# A minibinder for bacterial 3-dehydroquinate dehydratase

The starting design was a 63-residue minibinder that laid one strand and two helices against its target, bacterial 3-dehydroquinate dehydratase. All structures and binding effects described here were computed, and none was measured.

Target sequence: MRQSNHEGHLVDWLHEAQAEGAKAVLLNAAAYTHTSVALLDAIKAIRTPVIEVHLSDPTTREPFRHHSYIGLAAAKTVQGMGAQSYLVALEAVTEL

Starting design: MTEEDRRIIELFATGFVEIVEKSGGKKPPRLIPIIMLDEDDPDAEFHRALMQRLAEALEEANQ

Predicted starting complex, target first:
């Protein structure tokens, strides 16, 4: 499991997840969700399914948060349920 | 952070370890949480607690 505020670490760890044969990635990219083509390209480049997770629903926040680059390539998006979003995301992994 | 949040973290950690252990192979399947940490993120406390509990749960499973 990995945690960083550096976009490049998140990109590298997506590639490492594929290299290590991970079943899935649960990705919470916070603000990078709305800005990072680099994360989008990394998700598209790997075969490991990525599940996007947010505690809040970004569409209820600032207009610039209404678009998700991560959501364009993620296998599933789970958001807006508070902490329960992580349990729902975990259930989604078992269905892959 | 609420008591319900703590219960959800515990349930997540239990399910996470079960997924990691279930494949029975020489390399258990890895589920990799990747979380951006931002000091100003209102969810930082929840995510810090979640990541700490996951580390503890994996360590307990290795005993």
């Amino acid at each position: 499991m990995r945690q960083s505020n550096h976009e490049g670490h998140l990109v590298d760890w997506l590639h490492e997840a594929q290299a290590e044969g991970a079943k899935a990635v649960l990705l919470n990219a916070a603000a990078y969700t709305h800005t990072s083509v680099a994360l989008l390209d990394a998700i598209k480049a790997i075969r490991t399914p990525v599940i996007e997770v947010h505690l809040s629903d970004p569409t209820t926040r600032e207009p610039f948060r209404h678009h998700s680059y991560i959501g364009l390539a993620a296998a599933k998006t789970v958001q807006g349920m508070g902490a329960q979003s992580y349990l729902v995301a975990l259930e989604a992994v078992t269905e892959l | 952070m609420t008591e319900e949040d703590r219960r959800i973290i515990e349930l997540f950690a239990t399910g996470f370890v079960e997924i990691v252990e279930k494949s029975g192979g020489k390399k258990p399947p890895r589920l990799i949480p990747i979380i951006m940490l931002d000091e100003d993120d209102p969810d930082a406390e929840f995510h810090r607690a979640l990541m700490q509990r996951l580390a503890e749960a994996l360590e307990e499973a290795n005993q």

The binder's strand, Arg30 to Met36, formed backbone hydrogen bonds with target residues Lys23, Ala24, Leu26 and Asn28 on one side and Arg2 and Ser4 on the other. Its first helix rested on the target helix carrying Leu87 and Leu90, while its second reached the target's Met1, Leu55 and Tyr86. Each step was made from, and compared with, the best design so far, called the reference.

## Leucine in place of Phe12, methionine in place of Phe46

Binder Phe12, in the first helix, touched target Leu26, Tyr86, Leu87 and Leu90, while binder Phe46, in the second, touched target Leu55, Ala83 and Tyr86. Predicted affinity fell sharply with the two replacements. The variant could not be placed reliably, perhaps because smaller side chains left gaps around target Tyr86, though neither change was tested alone.

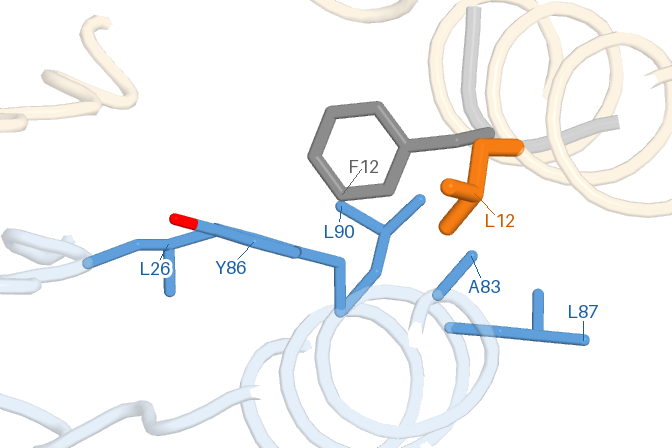
Leucine (orange) in place of Phe12 (gray), with target Leu26, Tyr86, Leu87 and Leu90 in blue. In every panel, a dashed line is a polar contact in that particular model; some don't hold up in repeat predictions, and the text doesn't count them.

## Phenylalanine in place of Ile32, glutamine in place of Leu50

On the binder's strand, Ile32 lay against target Ala17 and Ala22 and paired its backbone with target Ala24 and Leu26. In the second helix, binder Leu50 touched target Tyr86. Together the replacements were predicted to weaken binding greatly, and no dependable complex emerged. The ring may have been too bulky, the glutamine too polar, or both.

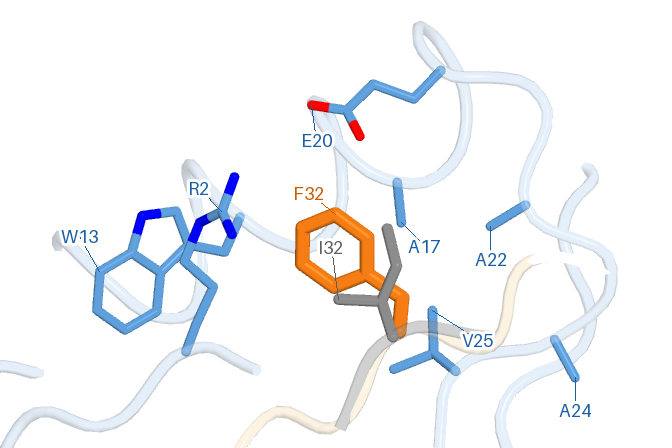
Phenylalanine in place of Ile32, with target Trp13, Ala17, Ala22 and Val25.

## Arginine in place of Glu18, glutamate in place of Pro29

Glu18, in the binder's first helix, had no lasting target contact, and its loop residue Pro29 only grazed target Lys23. Predicted binding was stronger, and both replacements entered the reference.

The new residues made no more contact than the old. Elsewhere, binder Met36 gained target Asn5, while binder Phe12 and Met51 lost target Leu87 and Arg2, respectively. Attraction between the glutamate and target Lys23 was conceivable, but the contacts did not explain the gain.

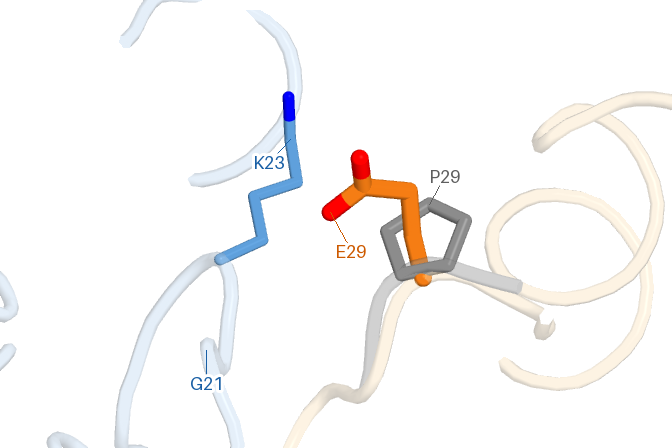
Glutamate in place of Pro29, with target Gly21 and Lys23.

## Glutamate in place of Leu31

In the reference, the binder's strand residue Leu31 rested on target Val93. Glutamate was predicted to destabilize the complex severely, leaving no trustworthy arrangement to inspect. A likely reason was the cost of stripping water from a charged group to set it against a hydrophobic surface.

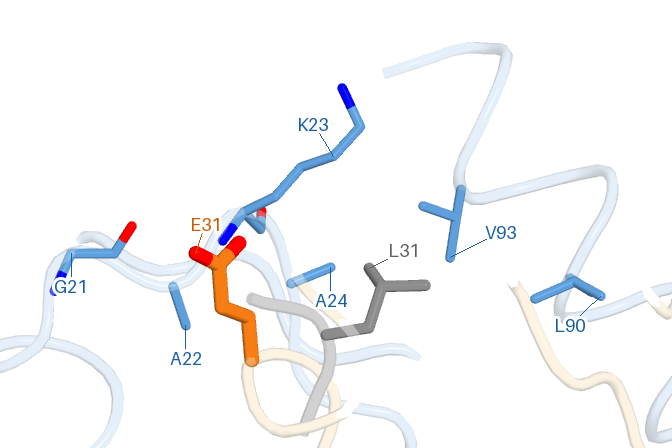
Glutamate in place of Leu31, overlaid on the reference pose, with target Ala24, Leu90 and Val93.

## Lysine in place of Ile32, aspartate in place of Met36

Binder Ile32 touched target Ala17 and Ala22. At the strand's end, binder Met36 touched target Asn5, Leu10, Ala29, Ala30 and Tyr32, with a backbone bond to target Asn28. The modelled interaction became far weaker, and the binder's position was uncertain. Either charge could have been a poor match for these largely nonpolar sites.

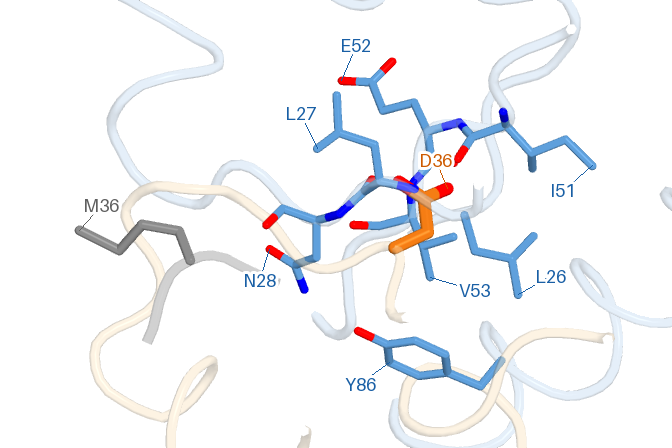
Aspartate in place of Met36, overlaid on the reference pose, with target Leu26, Leu27 and Asn28.

## Lysine in place of Glu29, asparagine in place of Leu50

Binder Glu29 brushed target Lys23, and binder Leu50 leaned on target Tyr86. Predicted affinity fell steeply, with no credible binding arrangement. Repulsion between the lysines or lost hydrophobic cover for the tyrosine might have been responsible, but the two could not be separated.

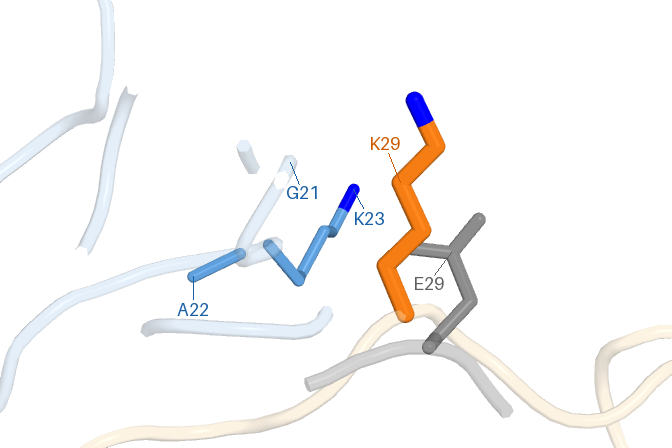
Lysine in place of Glu29, with target Gly21, Ala22 and Lys23.

## Threonine in place of Leu54

Leu54, in the binder's second helix, touched target Met1. Predicted binding was essentially unchanged, and the reference kept leucine. Threonine still reached the methionine, which perhaps sufficed. Binder Ile34 and Met36 lost touch with target Arg2 and Leu10, respectively, and binder Leu37 lost its backbone bond to target Ser4, at no evident cost.

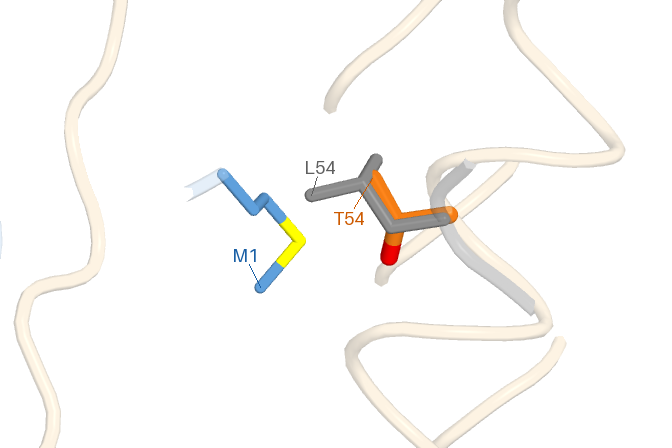
Threonine in place of Leu54, with target Met1.

## Aspartate in place of Leu54

This step changed the same binder leucine beside target Met1. The replacement was predicted to weaken binding greatly.

Aspartate kept that contact and added a hydrogen bond to the methionine's backbone, and binder Phe12 and Leu50 now touched it too. However, binder Glu29 came near the like-charged target Glu20, and binder Leu31, Ile34 and Leu37 lost their respective links to target Val93, Arg2 and Ser4. Since threonine had been tolerated, charge seemed a likelier cause than small size.

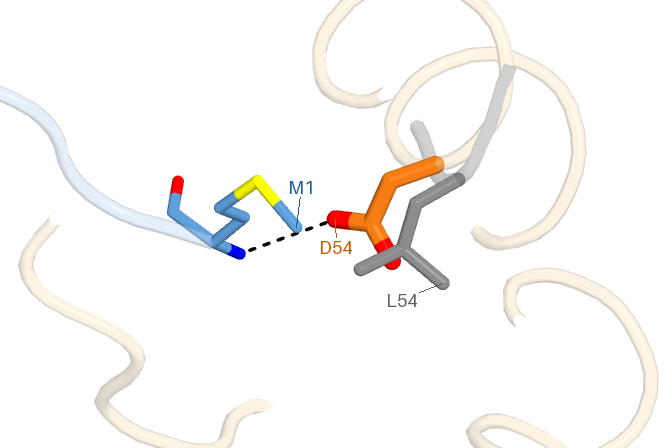
Aspartate in place of Leu54, with target Met1.

## Methionine in place of Leu50

Binder Leu50 sat against target Tyr86. Predicted affinity rose with methionine, which was carried forward in the reference. The contact partners stayed the same, so the reason was uncertain, but a longer, flexible side chain with a polarizable sulfur may have fitted the aromatic ring better.

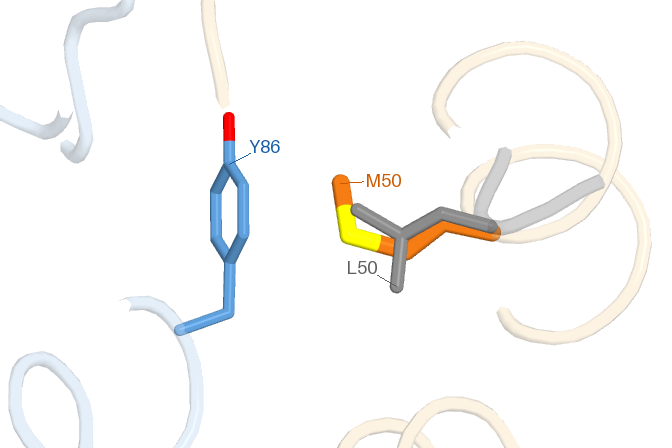
Methionine in place of Leu50, with target Tyr86.

## Serine in place of Pro28

The binder's Pro28 lay in the loop before the strand, without any persistent target contact. Predicted binding was much weaker with serine, and the complex could not be modelled with confidence. Direct contacts offered no explanation, but proline's rigid ring may have helped align the strand.

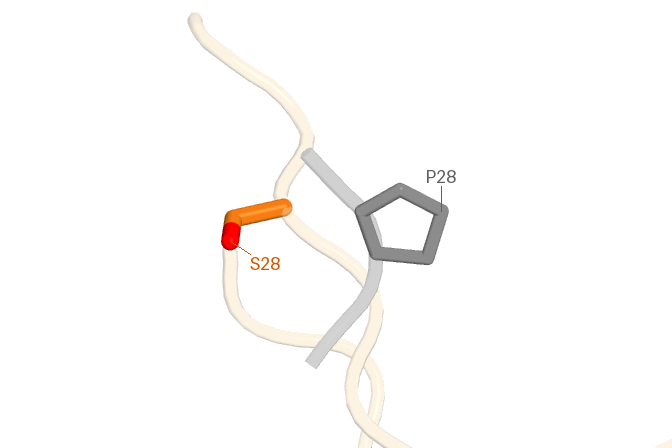
Serine in place of Pro28, with no target residue near enough to draw.

## Methionine in place of Gly15, leucine in place of Met50

Gly15, in the binder's first helix, scarcely reached target Leu90, while binder Met50 touched target Tyr86. The modelled interaction got weaker, so neither replacement was kept.

The new methionine pressed on target Leu90, and the leucine retained the tyrosine contact. Binder Glu29 also settled against target Lys23, and binder Pro33 engaged target Met1 and Arg2. Undoing the earlier gain at position 50 could have explained the decline, which the added contacts did not offset.

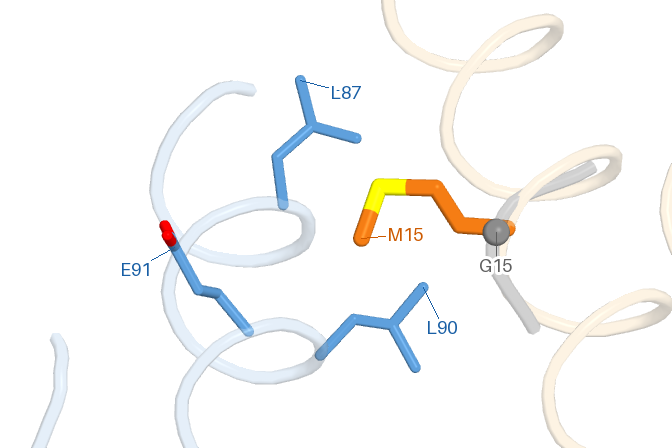
Methionine in place of Gly15, with target Leu87, Leu90 and Glu91.

## Proline in place of Met36

Binder Met36 nestled among target Asn5, Leu10, Ala29, Ala30 and Tyr32, its backbone bonded to target Asn28. Proline was predicted to destabilize the complex greatly, and no reliable placement was found. With no amide hydrogen and a restricted backbone, it probably disrupted strand pairing.

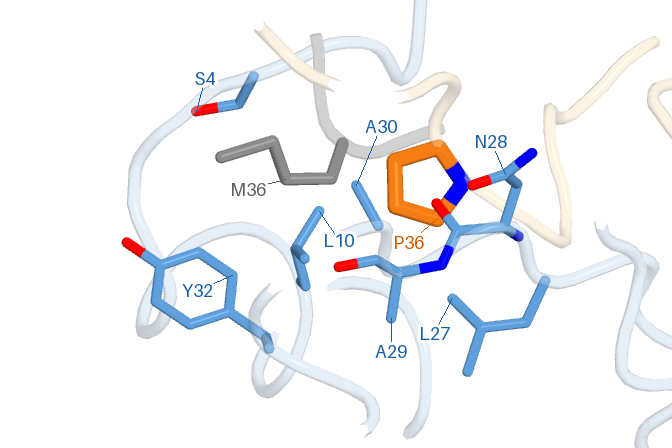
Proline in place of Met36, overlaid on the reference pose, with target Leu10, Asn28 and Tyr32.

## Methionine in place of Phe16

From the binder's first helix, Phe16 touched target Leu90. Predicted affinity fell with this replacement. Methionine touched the same leucine, so the contacts gave no clear cause, although the ring may have offered a broader, firmer surface.

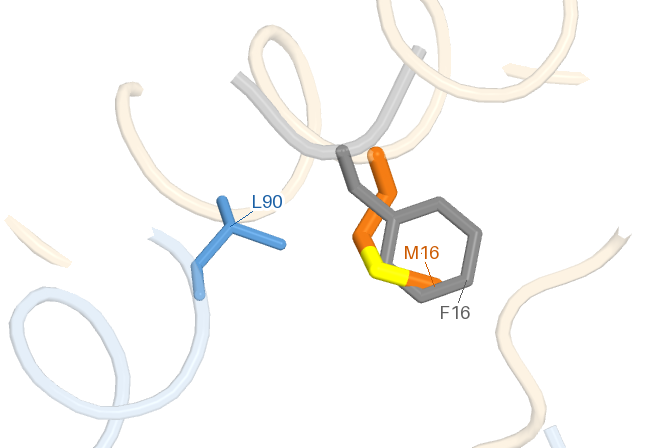
Methionine in place of Phe16, with target Leu90.

## Tyrosine in place of His47

His47, in the binder's second helix, hydrogen-bonded to target Asn28 and Tyr86 and lay against target Leu55 and Tyr86. Tyrosine was predicted to weaken binding. It kept all these interactions, but the binder shifted on the target, suggesting that the larger ring did not fit the original space.

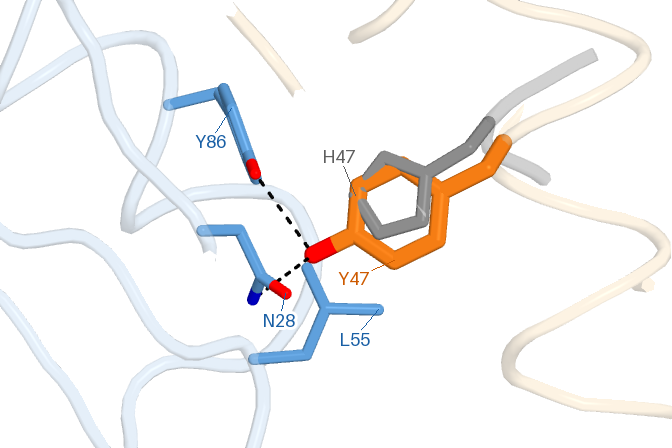
Tyrosine in place of His47, with target Asn28, Leu55 and Tyr86.

## Leucine in place of Pro33, glycine in place of Met36

On the binder's strand, Pro33 made glancing contact with target Arg2 and Leu26, and Met36 filled the site beside target Leu10 and Tyr32. Predicted binding was weaker for the pair.

Leucine touched target Met1 and Leu26 and formed a backbone bond to target Arg2. Glycine kept only the backbone bond to target Asn28. Emptying the methionine's site plausibly outweighed anything the leucine added, though neither effect was isolated.

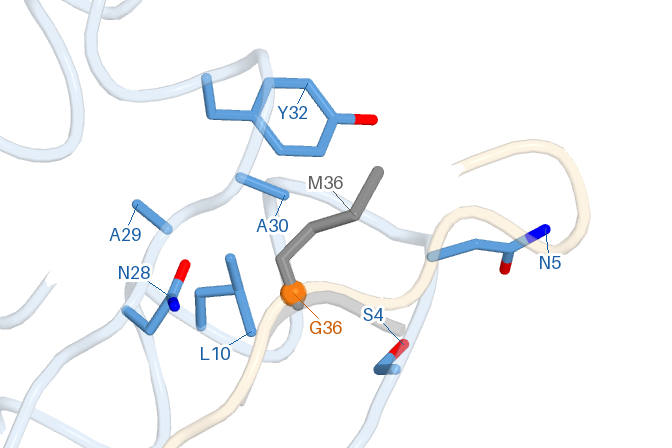
Glycine in place of Met36, with target Asn5, Leu10, Asn28 and Tyr32.

## Arginine in place of Phe16, methionine in place of Phe46

Binder Phe16 covered target Leu90, and binder Phe46 met target Leu55, Ala83 and Tyr86. The modelled interaction got much weaker, with no well-defined complex. A charge beside the target's Leu90, the loss of either ring, or a combination may have been the cause.

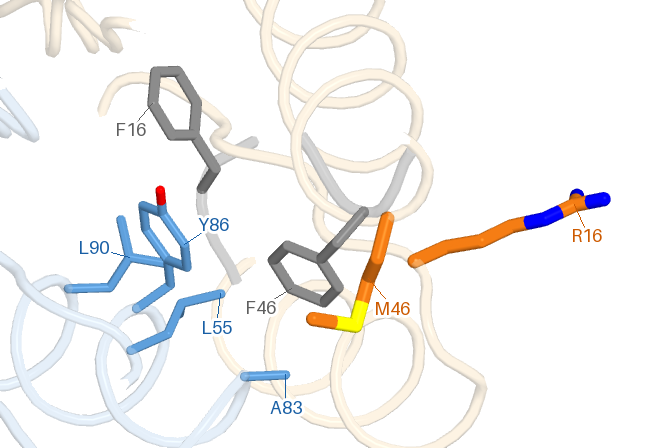
Arginine in place of Phe16 and methionine in place of Phe46, with target Leu55, Ala83, Tyr86 and Leu90.

## Phenylalanine in place of Leu11, leucine in place of Met36

Leu11, in the binder's first helix, touched target Leu87, and binder Met36 touched target Asn5, Leu10, Ala29, Ala30 and Tyr32. Predicted affinity fell, and the reference stood.

Phenylalanine kept target Leu87, while binder Ile8 lost target Gln84. The new leucine gained target Ser4 but no longer reached target Leu10. Its shorter reach may have mattered, as may the added bulk at binder position 11.

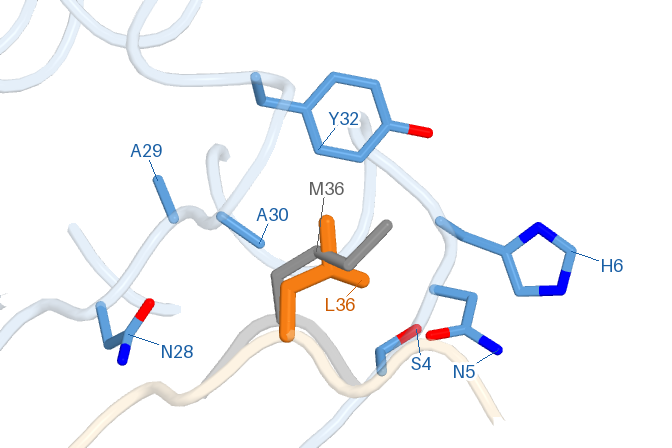
Leucine in place of Met36, with target Ser4, Asn5, Ala30 and Tyr32.

## The resulting design

The best design overall carried arginine in place of Glu18, glutamate in place of Pro29 and methionine in place of Leu50. Its predicted binding was stronger than that of the starting design, and its interface was modelled confidently.

Final design: MTEEDRRIIELFATGFVRIVEKSGGKKPERLIPIIMLDEDDPDAEFHRAMMQRLAEALEEANQ

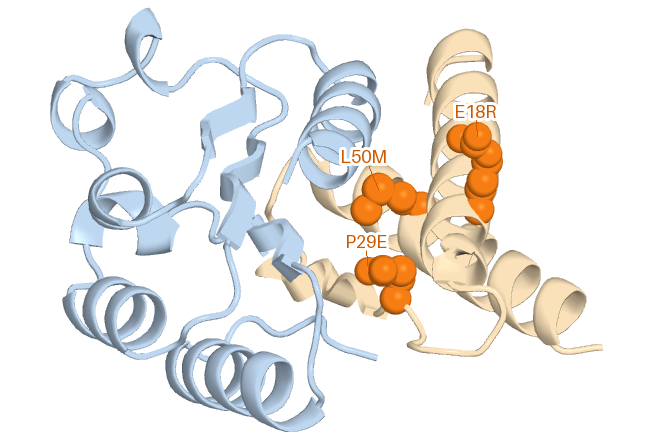
The whole final complex, with the target pale blue, the binder pale orange and the side chains that differ from the start as orange spheres.

## What the target wanted from a binder

The predictions favored a binder strand paired along both edges, with hydrophobic side chains at Leu31, Ile32 and Ile34 (the last never varied) and a long, unbranched methionine at position 36. On the binder's helices, they favored keeping phenylalanines 12, 16 and 46 against the nonpolar surface around target Tyr86 and Leu90, although only position 16 was tested alone. Beside that tyrosine, compact, hydrogen-bonding histidine suited binder position 47 and methionine suited position 50. Away from the main contacts, the models preferred the binder's Pro28, and its Arg18 and Glu29 as a pair.

The predictions argued against negative charge at binder positions 31 and 54, proline at 36 and tyrosine at 47. Paired replacements also cast doubt on bulk or charge at 32, glycine, leucine or aspartate at 36, and polar amides at 50. Extra contacts alone did not reliably signal stronger predicted binding.